The binder, an antibody Fv, covers a patch of helices and loops around the cysteine-bearing motif of a glutaredoxin from Pseudomonadota.

Target sequence: MSDITLYTSSTCPYCHAAKSLLTQRGLGFTEIDVSTNPAARAEAQARSQRRTVPQIFAGEQHIGGFDDLQAWFAKQG

Starting design: VH: EVQLVESGGGVVQPGGSLRLSCAASGFDIYYYFIHWVRQAPGKGLEWVSVIRGLGNIIYYADSVKGRFSISRDDSKNSLYLQMNSLRTEDTALYYCAKLNHEIDIEDGKINYPMDVWGQGTTVTVSS VL: QSVLTQPPSASGTPGQRVTISCSGSSSKFASNYVNWYQQLPGTAPKLLIYSNDERPSGVPDRFSGSKSGTSASLAISGLQSEDEADYYCAALESSYTVVFGGGTKLTVL

Co-folded model of the target and the binder:
């Protein structure tokens, strides 16, 4: 099972939604808070090619944001 | 598919009450910001209220504070707008809308792109 | 409650480029993102542009948005008869609350 990585910020309602959904599904995750960390912000943008949070990865696979996380679970069955 | 369906509109006299419903399908309403937006006949869009179950977030426009209350029934994947002390200026088509919320990595700005709308339910307040 | 300022009407002929402006007087507007909604006659609004200049999936690239300071703009190139609609800008007024513009009725000749 791929490790889940979540790029978040401190005042991000759909980051909270993503964490809540992952927890509900029994999945662990590593959270990388970009709010006070310029290197984390650069990393999130470089990996995702997006300028927003949340950004969610399963291993190296870019899942996307919260709507994409729900779609990703639907594909997993 | 993702849908919102409003219901509960009708005709009432000033001072009366109505309860509007917004039923969601294709997504779990608990996680999302859902807005009520109204449109008076021949007029523009006016934001009314917002709710998200996760975190119990609720806000109202000043024009409706103290008269309208919003609630949810997660078992029915639905929201309700209880409208009391209705006035003629509350006459409008009432929509509920799902927000596709994004936060900019660099500056933390919040954007509320309302990307799913119901068809609306009509409220008429007249004597 | 404040209202974003839009011209009440605009018009053009098929093939033309039309722009619709949106302005706010507050410092919040200058620092916040603007969304645009299209409302076809008798229908619910539809998200057209978000975050000033982003198009949702399914919106043609002839629709574009921009924002500079206190002014935002929606541009429609290659105008078509089906573009006849009301157009609204929207922005945050506070943390989770939204303000809409007064709307622009676009007529296509």
């Amino acid at each position: 099972m791929s490790d889940i990585t979540l790029y978040t910020s401190s005042t991000c309602p759909y980051c909270h939604a993503a964490k809540s959904l992952l927890t509900q599904r029994g999945l662990g995750f590593t959270e990388i808070d970009v709010s006070t960390n310029p290197a984390a912000r650069a990393e999130a943008q470089a990996r995702s090619q997006r300028r927003t949070v949340p950004q969610i990865f399963a291993g190296e696979q870019h899942i996307g944001g919260f709507d994409d996380l729900q779609a990703w679970f639907a594909k997993q069955g | 598919e993702v849908q919102l369906v409003e219901s509960g509109g009708g005709v009432v006299q000033p001072g009366g009450s109505l309860r509007l419903s917004c039923a969601a399908s294709g997504f779990d309403i608990y996680y999302y910001f859902i807005h009520w937006v109204r449109q008076a006949p021949g007029k523009g869009l006016e934001w009314v209220s917002v709710i998200r179950g996760l975190g119990n977030i609720i806000y109202y426009a000043d024009s409706v504070k103290g008269r309208f209350s919003i609630s949810r029934d997660d078992s029915k994947n639905s929201l309700y707008l209880q409208m009391n002390s209705l006035r003629t200026e509350d006459t409008a088509l009432y929509y509920c809308a799902k927000l596709n919320h994004e936060i900019d990595i660099e500056d933390g700005k919040i954007n509320y792109p309302m990307d799913v709308w119901g068809q609306g339910t009509t409220v008429t307040v007249s004597s | 409650q404040s209202v974003l300022t839009q011209p009440p009407s605009a018009s053009g002929t098929p093939g033309q480029r039309v722009t619709i402006s949106c302005s706010g007087s507050s410092s919040k507007f200058a620092s916040n993102y603007v969304n645009w909604y299209q409302q076809l006659p008798g229908t619910a609004p539809k998200l057209l542009i978000y975050s000033n200049d982003e198009r949702p999936s399914g919106v043609p690239d002839r629709f574009s948005g921009s924002k500079s300071g206190t002014s935002a703009s929606l541009a429609i190139s290659g105008l078509q008869s089906e573009d006849e609609a009301d157009y609204y800008c929207a922005a945050l007024e506070s943390s989770y609350t939204v303000v809409f513009g007064g709307g622009t009725k676009l007529t296509v000749l």

Every structure and outcome here is a computed prediction, untested by experiment. Binder residues are marked heavy or light and numbered sequentially along each chain. Each variant is compared with the parent, the best design so far.

Does heavy Y32R improve or worsen binding to the target?

Result: It is predicted to worsen it. The tyrosine rests against target Y14, F66, D67 and Q70, hydrogen-bonding to D67 and Q70. Arginine could pair with D67, yet the variant finds no reliable placement, suggesting that charge cannot replace the ring's fit.

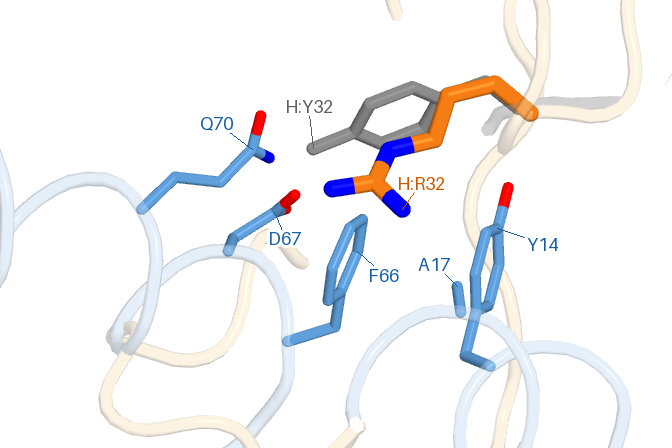
Heavy Y32R laid onto the parent's pose near target Y14, F66, D67 and Q70, with the old side chain gray, the new orange and the target blue. Throughout, dashed lines are the polar contacts of just the one model drawn; only those that persist from model to model count as bonds in the text.

Where does light Y96G land relative to the parent?

Result: Below it in predicted binding. This CDR-L3 tyrosine has no consistent target contact, so contacts do not explain the drop. Glycine may loosen the loop.

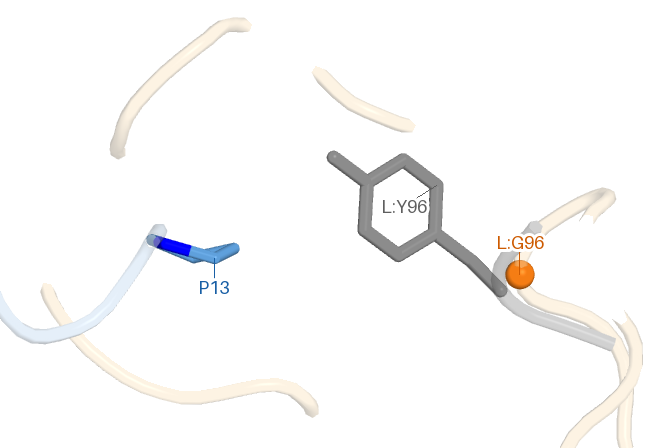
Light Y96G laid onto the parent's pose near target P13.

What does heavy R52N + I103Y + K109R do to binding?

Result: It weakens predicted binding, leaving the pose uncertain. In the parent, heavy R52 hydrogen-bonds to the target P13 backbone, heavy I103 nestles against target C12 and V53, and heavy K109 has no stable contact. Asparagine may fall short or tyrosine may crowd the site, but the effects cannot be separated.

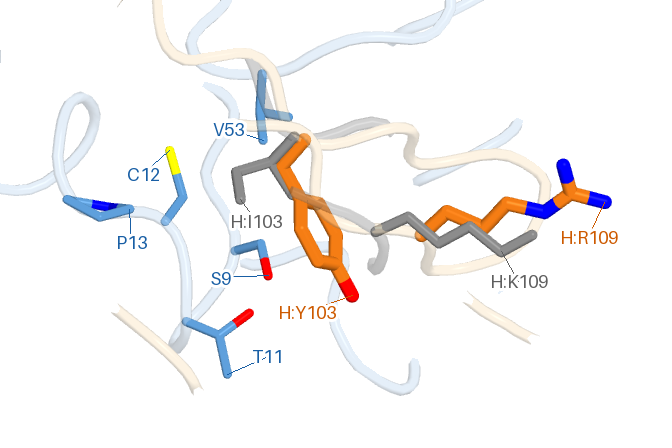
Heavy I103Y and K109R, with target C12, P13 and V53.

Does heavy Y31V + light Y33W + light D53S undermine what the parent does well?

Result: Yes, in the prediction it does, and no dependable pose emerges. Heavy Y31 lies against target A17 and F66 and hydrogen-bonds to Q24, a bond valine's side chain cannot make. Both light residues only graze target R51, making the heavy mutation a plausible but unproven cause.

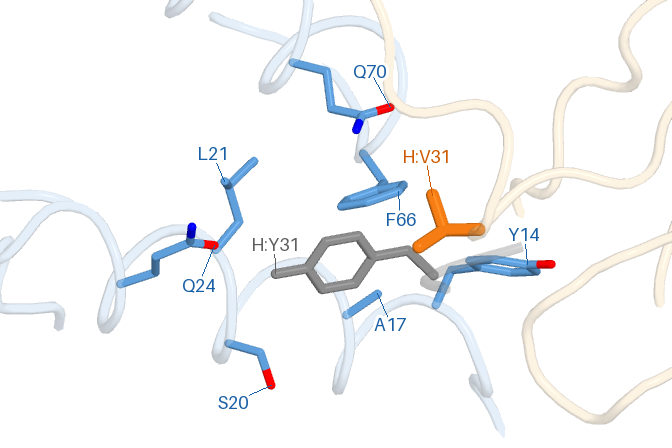
Heavy Y31V near target A17, Q24 and F66.

Does heavy L54W confer improved recognition of the target?

Result: No, predicted recognition worsens. This CDR-H2 leucine fits against target H16, A17 and S20 along a helix. With tryptophan the complex is poorly defined, perhaps because the large ring lacks room.

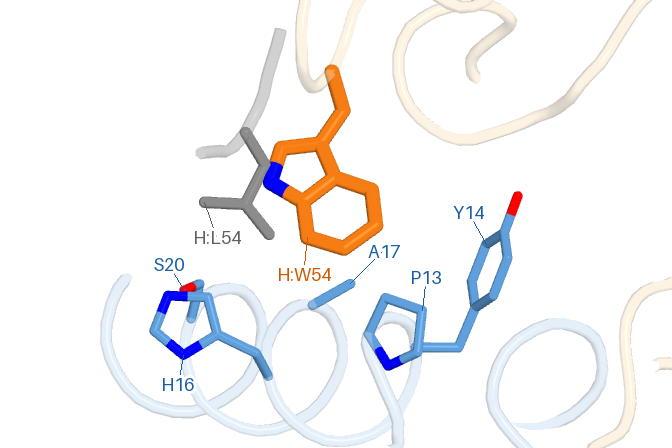
Heavy L54W beside target H16, A17 and S20.

Is binding better or worse with heavy L99Y?

Result: Worse, by prediction. This CDR-H3 leucine only brushes target Y14. Tyrosine offers an aromatic partner, but the pose becomes doubtful, so leucine may matter more for shaping its loop.

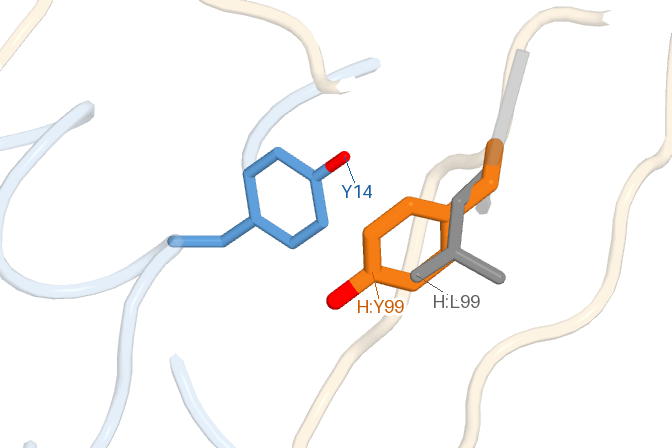
Heavy L99Y beside target Y14.

Where does heavy Y31H + Y32K + R52L stand against the parent?

Result: Lower in predicted binding, without a trustworthy pose. The mutations replace both CDR-H1 tyrosines that meet target F66, along with the arginine that reaches the target P13 backbone. Packing and hydrogen bonds probably both suffer, though no single mutation can be blamed.

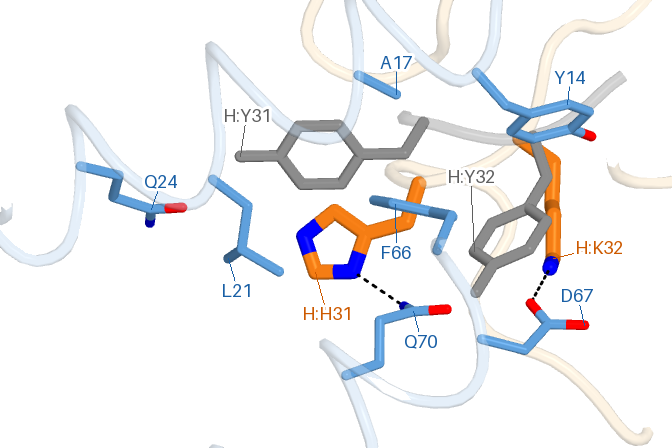
Heavy Y31H and Y32K near target Y14, Q24, F66 and D67.

How does heavy F33P affect binding?

Result: Binding is expected to weaken. The phenylalanine presses on target P13 and Y14, and its backbone hydrogen-bonds to Y14. Proline removes both the aromatic ring and the backbone NH, which may explain why the variant has no settled placement.

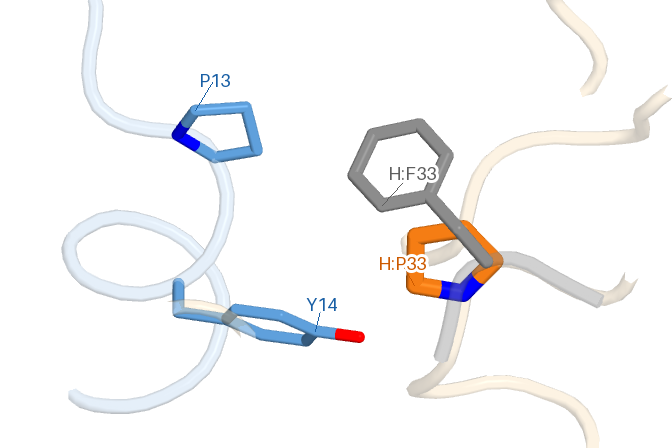
Heavy F33P laid onto the parent's pose beside target P13 and Y14.

Does heavy E102P undercut the parent's hold on the target?

Result: Yes, predicted binding falls, and the pose is unclear. The glutamate leans on target T52, and its neighbor heavy I103 pairs backbone to backbone with target V53. Proline may bend CDR-H3 away from that arrangement.

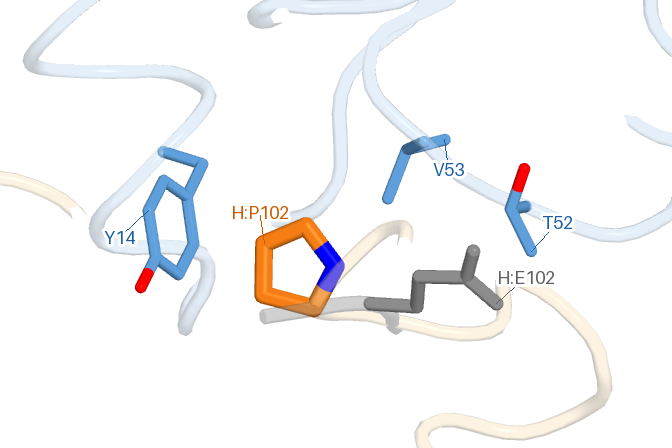
Heavy E102P near target Y14, T52 and V53.

Does heavy L99R bring better recognition?

Result: No, modelled recognition declines. Arginine replaces the leucine at the edge of target Y14 and, like tyrosine, yields no convincing pose. Both are larger and more polar, suggesting that this position prefers a compact hydrophobic side chain.

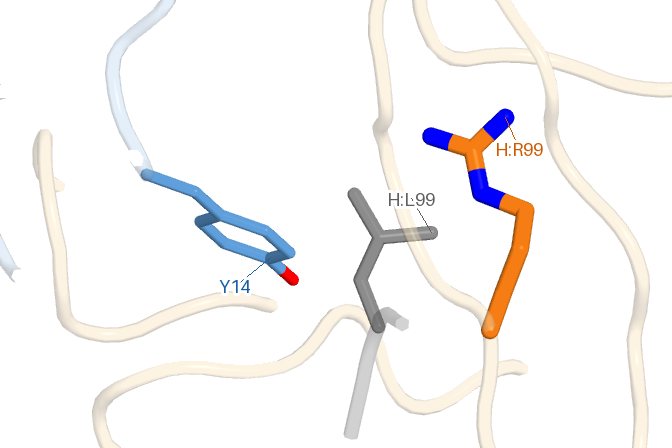
Heavy L99R beside target Y14.

Does heavy D104K + K109R + P113A help or hurt binding?

Result: It greatly improves predicted binding, and this variant becomes the parent. Heavy D104 had a salt bridge with target R51, whereas lysine puts like charges together. Heavy positions 109 and 113 have no steady contact before or after. Elsewhere, heavy Y31 gains packing with target S20, and heavy I103 with target S9. The mutated residues' contacts do not explain the gain. CDR-H3 may settle into a better shape, but no one mutation can take the credit.

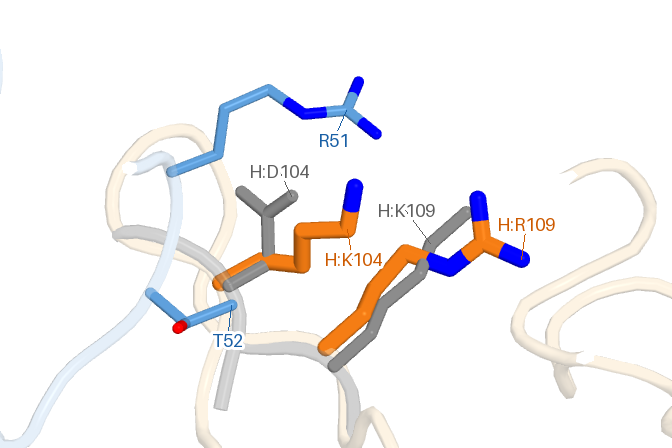
Heavy D104K and K109R, with target R51 and T52.

Where does heavy F33L + heavy L54I + light E54P land relative to the new parent?

Result: Far below it in predicted binding, with no reliable pose. The variant loses the ring against target P13 and Y14, reshapes the side chain facing target H16, A17 and S20, and removes light E54's salt bridge with target R51. Any of these could contribute.

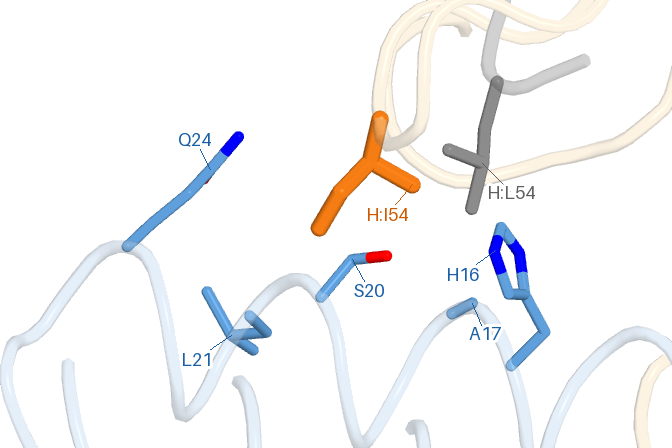
Heavy L54I near target H16, A17 and S20.

What happens to binding with heavy Y32F + F33Y + R52H?

Result: Predicted binding weakens sharply, and the placement is uncertain. Heavy position 32 loses the hydroxyl suited to bonding with target D67, heavy 33 gains one beside target P13 and Y14, and histidine may not reach the P13 backbone as arginine does. Keeping the rings aromatic appears insufficient in this combination.

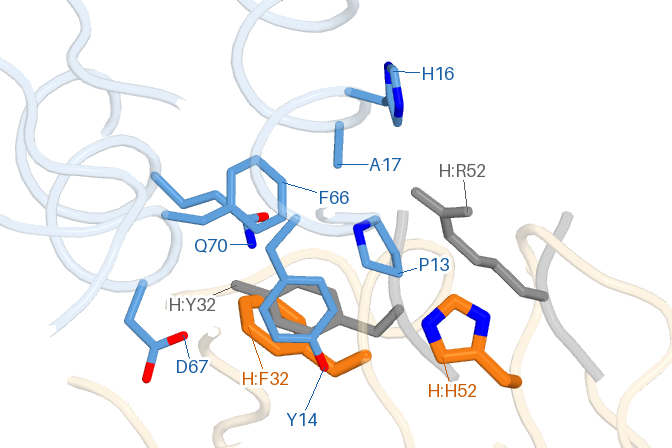
Heavy Y32F and R52H near target P13, Y14, F66 and D67.

Does heavy Y32E + I103M + D115N undermine the parent's strengths?

Result: Yes, severely, according to the prediction. Heavy E32 hydrogen-bonds to target Y14 and Q70, but trades tyrosine's bond to target D67 for a nearby like charge. Heavy M103 keeps the backbone bond with target V53 while its packing shifts from S9 to T11. Heavy D115N removes an existing like-charge approach to D67. The new repulsion and lost ring may outweigh that relief, though no mutation is isolated.

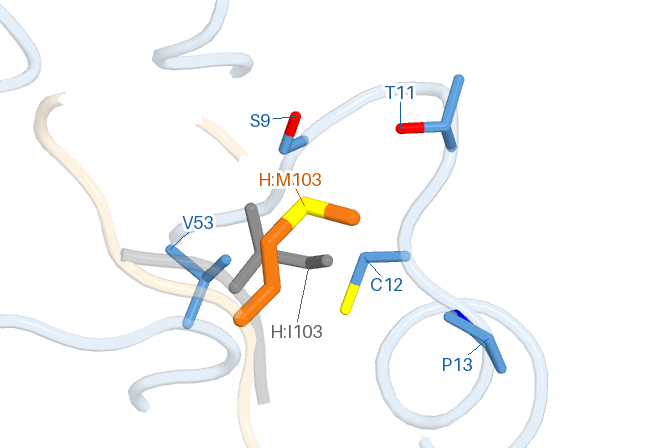
Heavy I103M near target S9, T11, C12 and V53.

Does heavy F27L + Y32R + D115E improve recognition?

Result: No, predicted recognition is far worse, and the pose is unresolved. Heavy F27 only skims target Q70, and glutamate preserves the negative charge that heavy D115 holds near target D67. Heavy Y32R hurt on its own earlier, making it the likeliest cause.

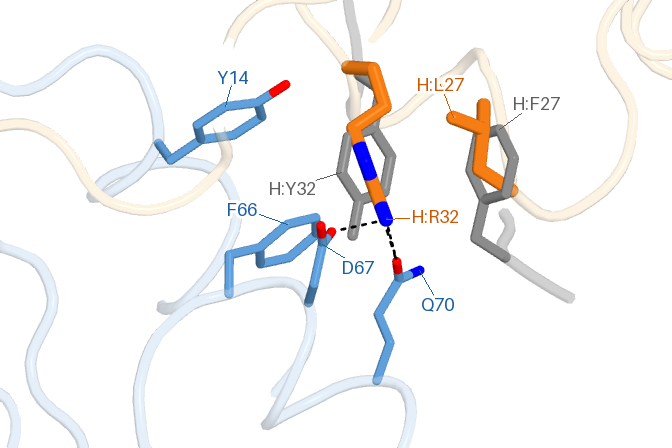
Heavy Y32R and F27L near target Y14, F66, D67 and Q70.

Does heavy I57T improve or worsen binding?

Result: It improves predicted binding, and the mutation is kept. Neither side chain at this CDR-H2 position contacts the target consistently, so contacts give no explanation. The smaller, polar threonine may suit the loop better.

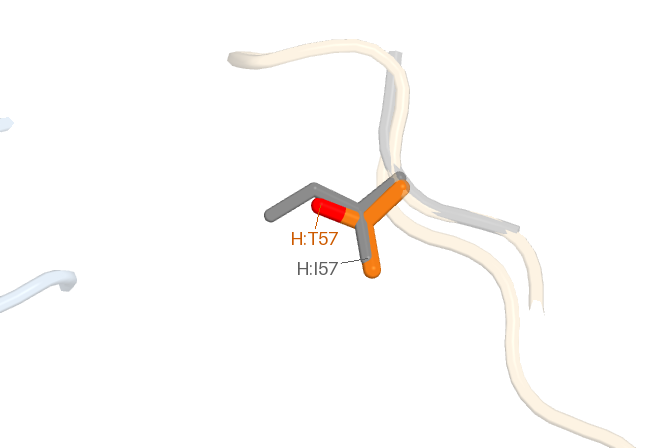
Heavy I57T, with no target residue close enough to be drawn.

The best design overall carries heavy I57T + D104K + K109R + P113A. Its predicted binding is far better than the starting design's, and its interface is modelled with confidence.

Final design: VH: EVQLVESGGGVVQPGGSLRLSCAASGFDIYYYFIHWVRQAPGKGLEWVSVIRGLGNTIYYADSVKGRFSISRDDSKNSLYLQMNSLRTEDTALYYCAKLNHEIKIEDGRINYAMDVWGQGTTVTVSS VL: QSVLTQPPSASGTPGQRVTISCSGSSSKFASNYVNWYQQLPGTAPKLLIYSNDERPSGVPDRFSGSKSGTSASLAISGLQSEDEADYYCAALESSYTVVFGGGTKLTVL

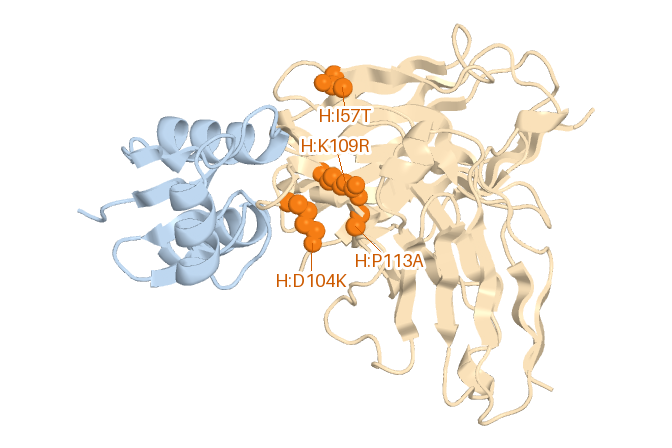
The final complex, with the target pale blue, the binder pale orange and side chains that differ from the start as orange spheres.

For this target, the predictions favor an aromatic CDR-H1: tyrosines at heavy 31 and 32 that cover target F66 and hydrogen-bond to Q24, D67 and Q70, and phenylalanine at heavy 33 against target P13 and Y14. In CDR-H2, they favor keeping heavy R52 at the target P13 backbone and a leucine-sized heavy 54 against the helix.

In CDR-H3, the favored design pairs heavy K98 with target D67 and heavy E102 with target T52. Hydrophobic heavy I103 and I105 lie against the target's loops, bonding backbone to backbone with V53 and R51. Light Y96 ends up touching target P13.

The predictions argue against charge at heavy 32, extra bulk at heavy 54 or 99, proline at heavy 33 or 102, and glycine at light 96. They favor leaving the main contacts intact and exploring the loop positions around them, where even a salt bridge can be dispensable.